# A nanobody interface with a dinitrogenase iron-molybdenum cofactor biosynthesis domain

The target was a dinitrogenase iron-molybdenum cofactor biosynthesis domain-containing protein from Campylobacterota.

Target sequence: MVVVIPVNNDNLEEAKITSFNDANFFLFLTLSTGAKIENYKFKKSFQDEMFDYIVVNNKNEELDEVFELGARALLARKNMYVEDIVEAIMFSELDEII

Starting nanobody, numbered sequentially: QVQLQESGGGLVQPGGSLRLSCAASGRIPFIRSMSWFRQAPGKEREFVAVARVLLNLTFYADSVQGRFTVSRDDAKNTVYLQMNSLKPEDTAVYYCAIKVRISRGESKDYWGQGTQVTVSS

Folding the sequences together gives this model.
């Protein structure tokens, strides 16, 4: 499962979720069945690569392009660390935006 | 409840090696991290190393970087600290700690009783 997170920096330990406009990077996480990180990379955009979910920090994010790419969206809280988002995904604590 | 049991401490010469083990037992919630701390006489307890389970990353205090290695055996709920190139300043009681998830946004720390490491000629 590939999950994308817009983030403020390229340090996996310290990175926090942002809006699309405030993102310095888009973090691509490859997650195992148990939601453990198998692989990760930081990119400048999300539009030119396949993924299953994107995580957003507010309901008003523009998701048309995400849905056109065939991906789904999950809602996190503002300023969550990547580790906390991965944990929330593992325990199904993030609501889907349809 | 979680119980932690450290082992592998002892007396070793400078330049020597030791491997510490810490086994978690009981009803163990999801483990977020497994850590080593140490406390020398008359000093505050200090961080040594951590394994972050979800991130699959490890971090070390500057004073041990390159000499100590933390590893996990998830099947045994066990964390290890391989200590190489030991120095007299590494002499301390070494504590194992784990952070477990209790519920959404809530975690709890569990601590072992400590194991003595003495580096002396």
């Amino acid at each position: 499962m590939v999950v994308v997170i817009p983030v403020n920096n390229d340090n996996l330990e310290e990175a926090k979720i942002t809006s699309f406009n405030d993102a310095n990077f888009f973090l691509f996480l490859t997650l195992s069945t148990g939601a453990k990180i198998e692989n990760y990379k930081f990119k400048k955009s999300f539009q030119d690569e396949m993924f299953d979910y994107i995580v957003v920090n507010n309901k008003n994010e523009e998701l048309d392009e995400v849905f056109e790419l065939g991906a789904r969206a999950l809602l996190a809280r503002k300023n969550m660390y990547v580790e906390d988002i991965v944990e929330a995904i593992m325990f199904s604590e993030l609501d889907e935006i349809i | 409840q979680v119980q932690l049991q450290e082992s592998g401490g002892g007396l070793v010469q400078p330049g020597g090696s030791l491997r510490l083990s810490c086994a978690a037992s009981g009803r163990i919630p999801f483990i977020r991290s497994m850590s080593w701390f140490r406390q020398a006489p008359g000093k505050e307890r200090e961080f040594v190393a951590v394994a972050r389970v979800l991130l699959n990353l490890t971090f070390y205090a500057d004073s041990v970087q390159g000499r100590f290695t933390v590893s996990r055996d998830d099947a045994k709920n066990t964390v290890y600290l391989q200590m190489n190139s030991l120095k007299p300043e590494d002499t301390a009681v070494y504590y194992c700690a784990i952070k477990v998830r209790i519920s959404r946004g809530e975690s709890k720390d569990y601590w072992g009783q400590g194991t003595q490491v003495t580096v002396s000629s």

The structures and all effects on binding described here were computed, and none was measured.

## The CDR loops and the target's acidic residues

The first round swapped R to L at position 104 in CDR3, where the arginine formed a salt bridge with target E93. The variant was predicted to bind worse than its parent, the starting design. Leucine touched target D84 instead, and binder R32 lost its bridges to E83 and D84. An uncharged side chain probably suited these acidic surroundings poorly.

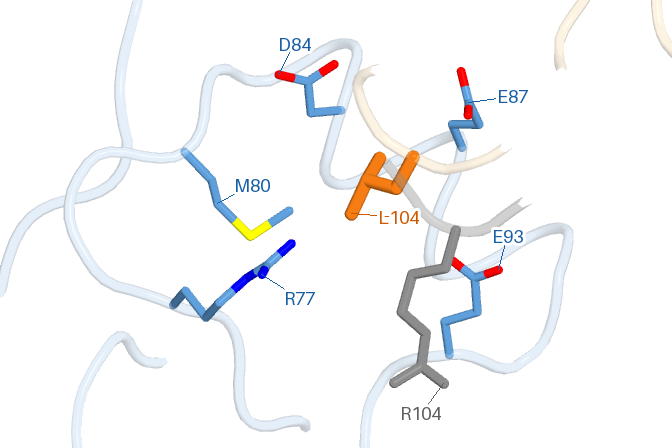
R to L at position 104 near target D84, E87 and E93, with the old side chain gray, the new one orange and target residues blue. Dashes in these pictures mark polar contacts in a single prediction; the text goes by what most predictions agree on, which may be fewer bonds.

Next came F to Y at position 59 in CDR2, whose ring rested against target E13. The modelled interaction was essentially unchanged, and the parent was kept. Tyrosine preserved the contact and added a hydrogen bond to E13, perhaps gaining little over the bonds both groups could make with water.

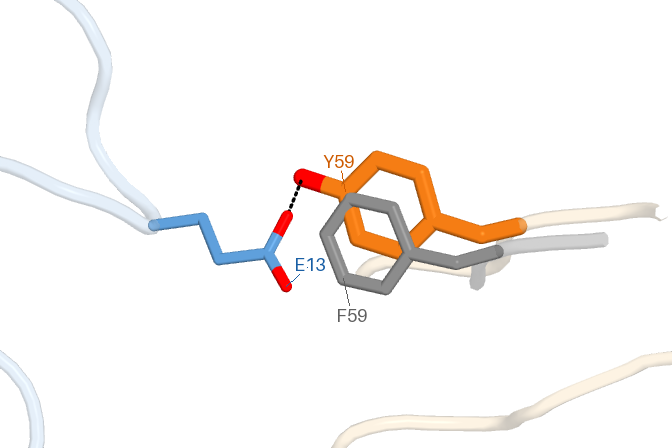
F to Y at position 59, beside target E13.

Round 3 returned to the partner of target E93, with R to H at position 104. This was expected to reduce affinity. Histidine found no stable contact, and binder R32 and L54 lost hold of target E83. Shorter and mostly neutral, histidine apparently could not replace a long, positive side chain.

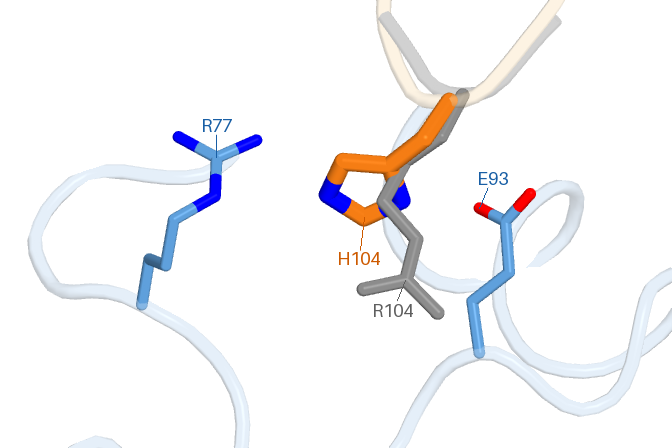
R to H at position 104, with target R77 and E93.

Round 4 combined R to N at position 32 in CDR1 with L to N at position 54 in CDR2. The arginine had bridged target E83, D84 and E87, while the leucine lay against E83, V86 and E87. The pair was predicted to destabilize the complex severely. No reliable binding arrangement emerged, and the lost charge, the lost hydrophobic surface or both could have been responsible.

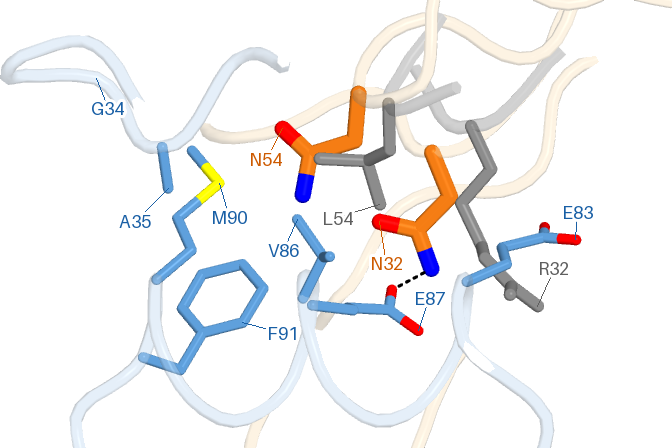
R to N at position 32 and L to N at position 54, with target E83, V86, E87 and M90.

Round 5 made the swaps R to K at position 52 and D to L at position 109. R52 had paired with target E13 and E83, whereas D109 had no lasting target contact. The modelled interaction got stronger, and this design became the parent. Lysine kept the salt bridges, L109 stayed clear of the target, and binder L55 gained contact with E13. Removing a negative charge may have helped against an acidic target, but neither swap was tested alone.

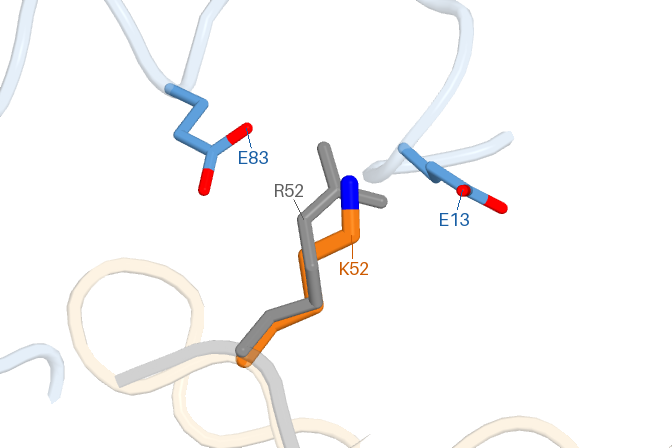
R to K at position 52, with target E13 and E83.

In round 6, the swap was S to H at position 107, a CDR3 site without a stable target contact. It was expected to enhance affinity and was carried forward. Histidine lay against target E87 and hydrogen-bonded to it, suggesting that the larger side chain reached a partner that serine could not.

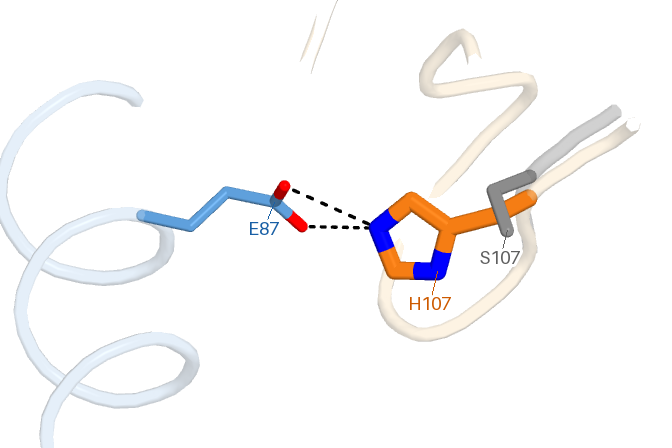
S to H at position 107, beside target E87.

## The contacts around the target's E83–F91 helix

Round 7 paired F to H at position 30, which touched target M90 and F91, with F to Y at position 59, beside target E13. The design was predicted to bind worse. Both rings kept their partners and Y59 again hydrogen-bonded to E13, but binder L54 lost V86 and binder R101 lost its bridge to E87. Since tyrosine alone had been neutral earlier, the likelier cause was polar histidine on a hydrophobic patch.

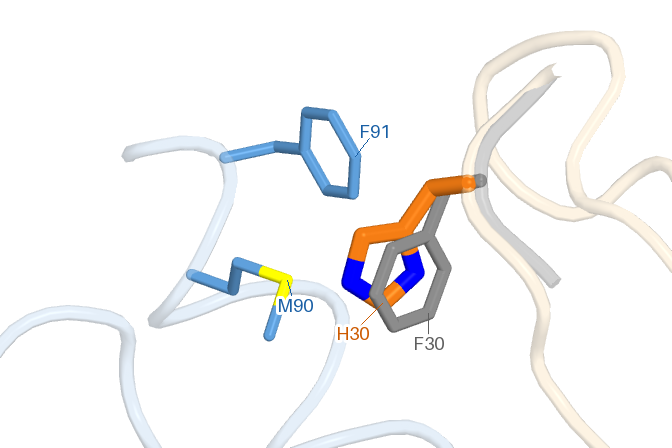
F to H at position 30, with target M90 and F91.

Round 8 introduced L to I at position 54 and R to Y at position 101. In the parent, L54 touched target E83, V86, E87 and M90, and R101 lay against F91 while bridging E87 and E93. Together the swaps were predicted to stabilize the complex, and both passed into the new parent. Isoleucine retained its neighbours except M90. Tyrosine contacted E87, F91 and E93 and hydrogen-bonded to E93, while binder R104 gained a hydrogen bond to the E93 backbone. A better fit may have offset the lost charge, although the credit could not be divided.

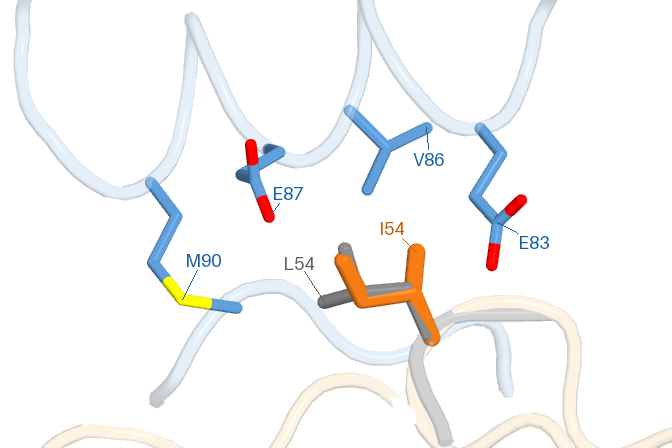
L to I at position 54, with target E83, V86, E87 and M90.

Round 9 tried R to K at position 32, which bridged target E83, D84 and E87, with L to Y at position 55, which touched L12, E13 and E83. The modelled interaction got much weaker. Lysine no longer bridged E83. Tyrosine reached V82 and hydrogen-bonded to the E83 backbone, but binder K52 lost its E83 bridge and binder L57 left L12. The bulky ring may have displaced its neighbours, or lysine may have lacked arginine's capacity to span the acidic cluster.

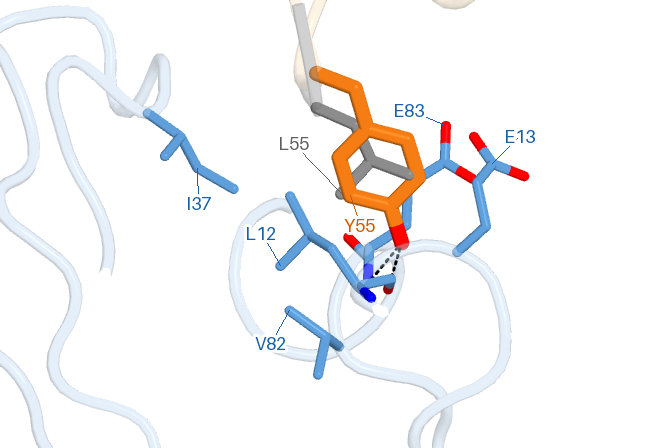
L to Y at position 55, with target L12, E13, V82 and E83.

Round 10 changed only L to G at position 55, removing the side chain that met target L12, E13 and E83. A large reduction in affinity was expected. The nanobody could no longer be placed with confidence, probably because glycine left a gap and loosened the loop.

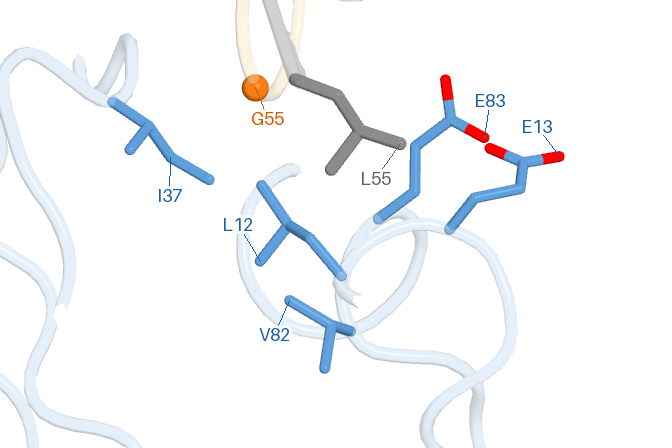
L to G at position 55, overlaid on the parent's pose, with target L12, E13 and E83.

The swap in round 11 was I to K at position 54, which sat against target E83, V86 and E87. This variant was predicted to bind far worse and yielded no dependable pose. Despite the nearby glutamates, the site seemed to need a hydrophobic partner for V86 more than another positive charge.

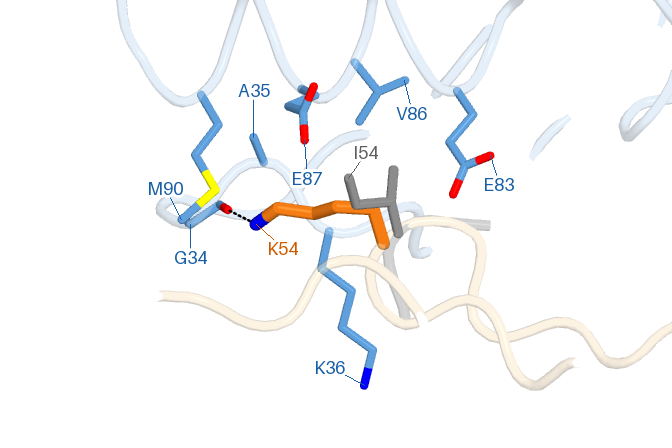
I to K at position 54, with target E83, V86, E87 and M90.

## CDR3 near target E93 and CDR2 near L12 and V86

Round 12 examined Y to D at position 101, whose ring met target E87, F91 and E93. The swap was predicted to destabilize the complex greatly. Aspartate still touched E87 and F91 but brought its negative charge close to that of E87, so repulsion was the likely cause. Binder F30 also lost F91, R104 lost its backbone bond to E93, and H107 no longer lay against E87.

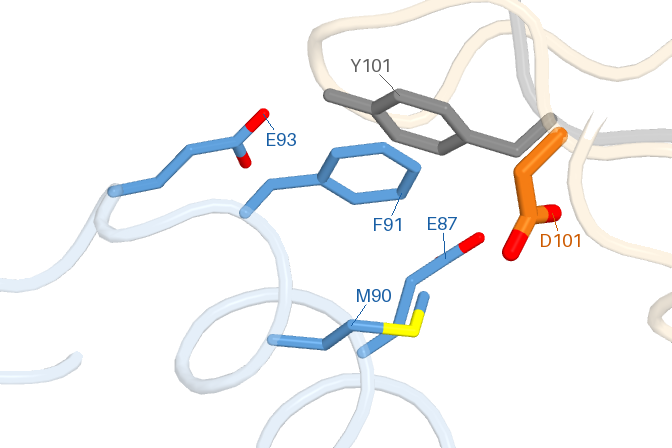
Y to D at position 101, with target E87, F91 and E93.

Round 13 combined L to D at position 57, a contact of target L12, with Y to W at position 101, the hydrogen-bonding partner of target E93. The modelled interaction became far weaker. The nanobody shifted, D57 had no stable contact, and tryptophan kept E87 and F91 but lost E93. Either a charge replacing leucine or an oversized ring could have upset the fit.

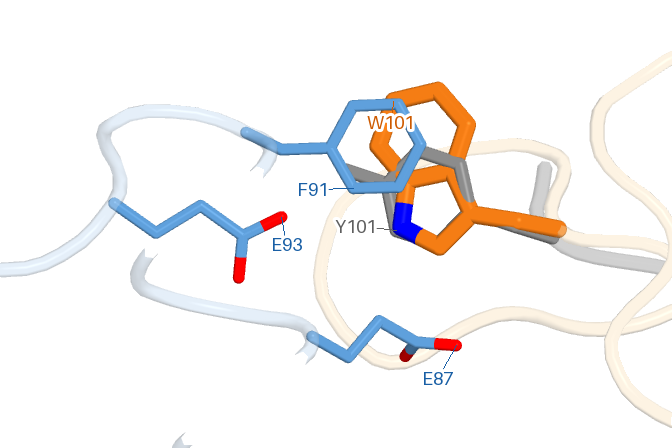
Y to W at position 101, with target E87, F91 and E93.

In round 14, I to D at position 54 accompanied F to G at position 59. The old residues had covered target E83, V86 and E87, and target E13, respectively. Affinity was expected to fall sharply. No trustworthy pose remained, plausibly because aspartate faced glutamates while glycine removed a contact surface.

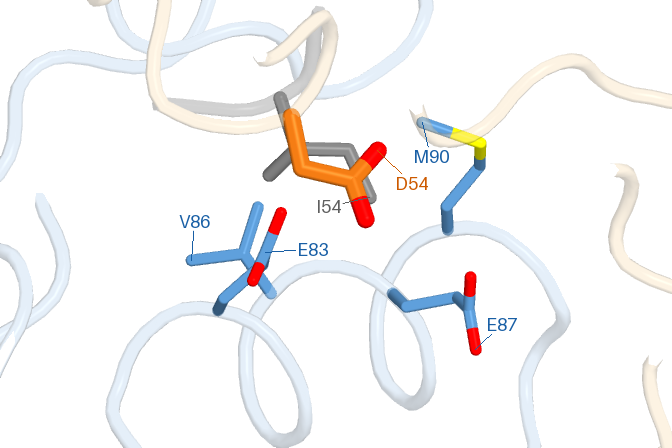
I to D at position 54, overlaid on the parent's pose, with target E83, V86 and E87.

Round 15 made the swaps F to I at position 30, against target M90 and F91, and K to Y at position 52, which bridged target E13 and E83. The design was predicted to bind much worse. Its placement was uncertain, so the loss of the aromatic contact could not be separated from that of the positive charge.

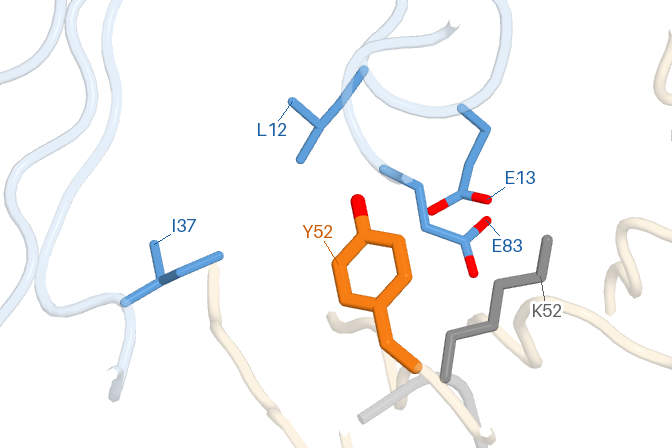
K to Y at position 52, with target L12, E13 and E83.

Round 16 paired L to E at position 57, next to target L12, with Y to R at position 101, against target E87, F91 and E93. The modelled interaction got weaker. Glutamate left L12 and hydrogen-bonded to target Y40. Arginine restored its bridges to E87 and E93, but binder R104 lost its backbone bond. As with aspartate, an acid at position 57 may have been a poor exchange for hydrophobic contact.

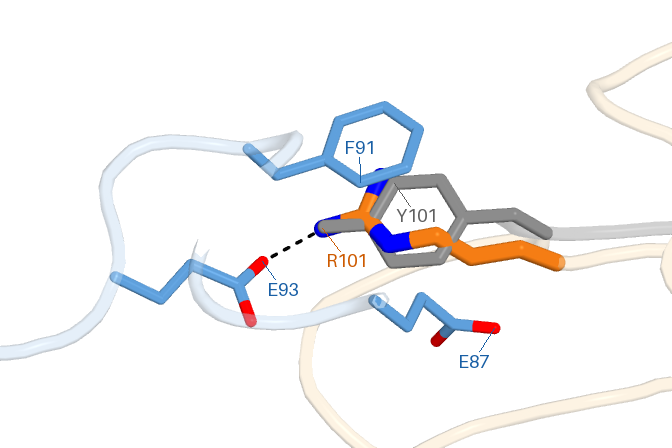
Y to R at position 101, with target E87, F91 and E93.

Round 17 tested I to T at position 54, again facing target E83, V86 and E87. This was predicted to destabilize the complex substantially. Threonine kept the same neighbours, while binder D74 lost its salt bridge to target K36. The contacts did not readily explain so large an effect, though a smaller, more polar residue probably covered V86 less well.

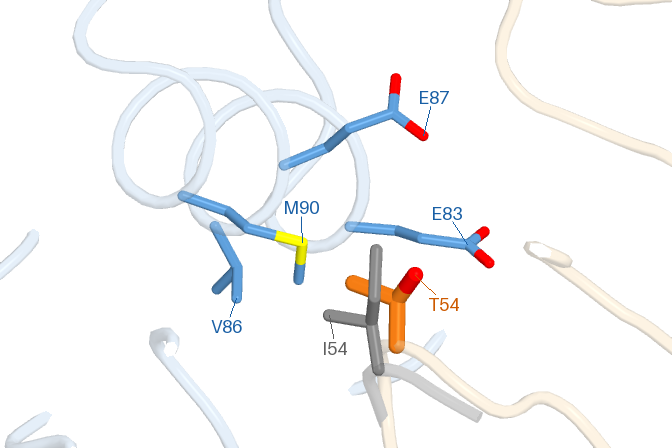
I to T at position 54, with target E83, V86, E87 and M90.

Round 18 combined Y to R at position 101 with R to K at position 104. Both old residues hydrogen-bonded to target E93, and the tyrosine also touched E87 and F91. Predicted binding was about the same, so the parent stayed. R101 bridged E87 and E93, and K104 rested against E93 without the backbone bond. This tolerance of arginine at position 101 suggested that E57 had caused the loss in round 16.

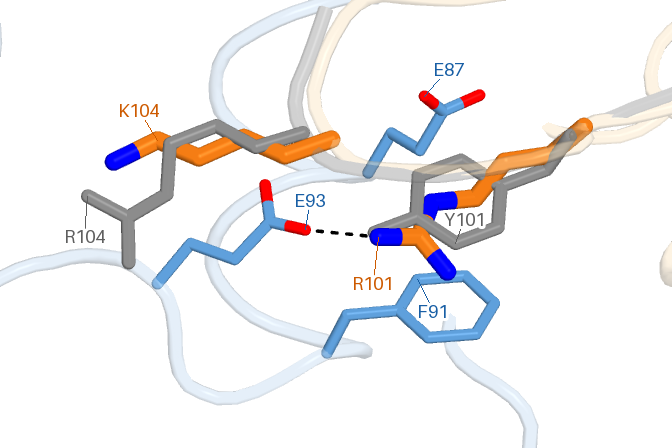
Y to R at position 101 and R to K at position 104, with target E87, F91 and E93.

## The interface as a whole

The best design came from round 8 and carried K52, I54, Y101, H107 and L109. Its interface was modelled with confidence, and it was predicted to bind far better than the starting nanobody.

Final sequence: QVQLQESGGGLVQPGGSLRLSCAASGRIPFIRSMSWFRQAPGKEREFVAVAKVILNLTFYADSVQGRFTVSRDDAKNTVYLQMNSLKPEDTAVYYCAIKVYISRGEHKLYWGQGTQVTVSS

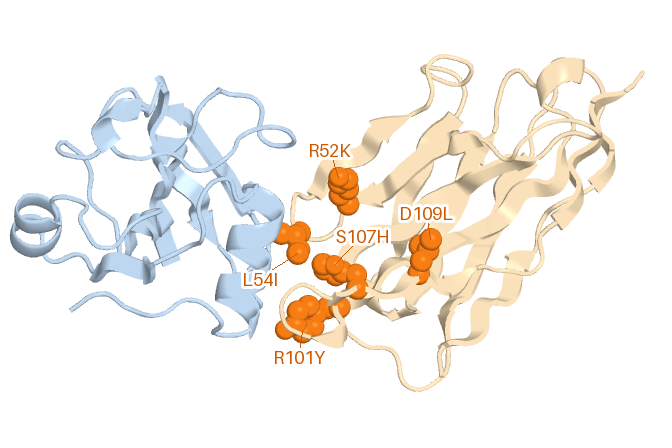
The final complex, with the target pale blue, the binder pale orange and side chains differing from the start as orange spheres.

The predictions favored a binder that met the target's acidic residues with positive charges or hydrogen-bond donors and covered the hydrophobic residues between them. On the polar side, this meant arginine at position 32 for target E83, D84 and E87, lysine or arginine at 52 for E13 and E83, and histidine at 107 for E87. Near target E93, it meant tyrosine or arginine at 101 and a long, positive side chain at 104.

For hydrophobic contact, the predictions favored isoleucine or leucine at position 54 against target V86, leucines at 55 and 57 against L12, and phenylalanine at 30 against M90 and F91. Position 59 accepted phenylalanine or tyrosine. The preferences at 30, 32, 52 and 57 were less certain, resting only on paired swaps. The clearest things to avoid were polar or charged residues at 54, glycine at 55, an acid at 101, and leucine or histidine at 104.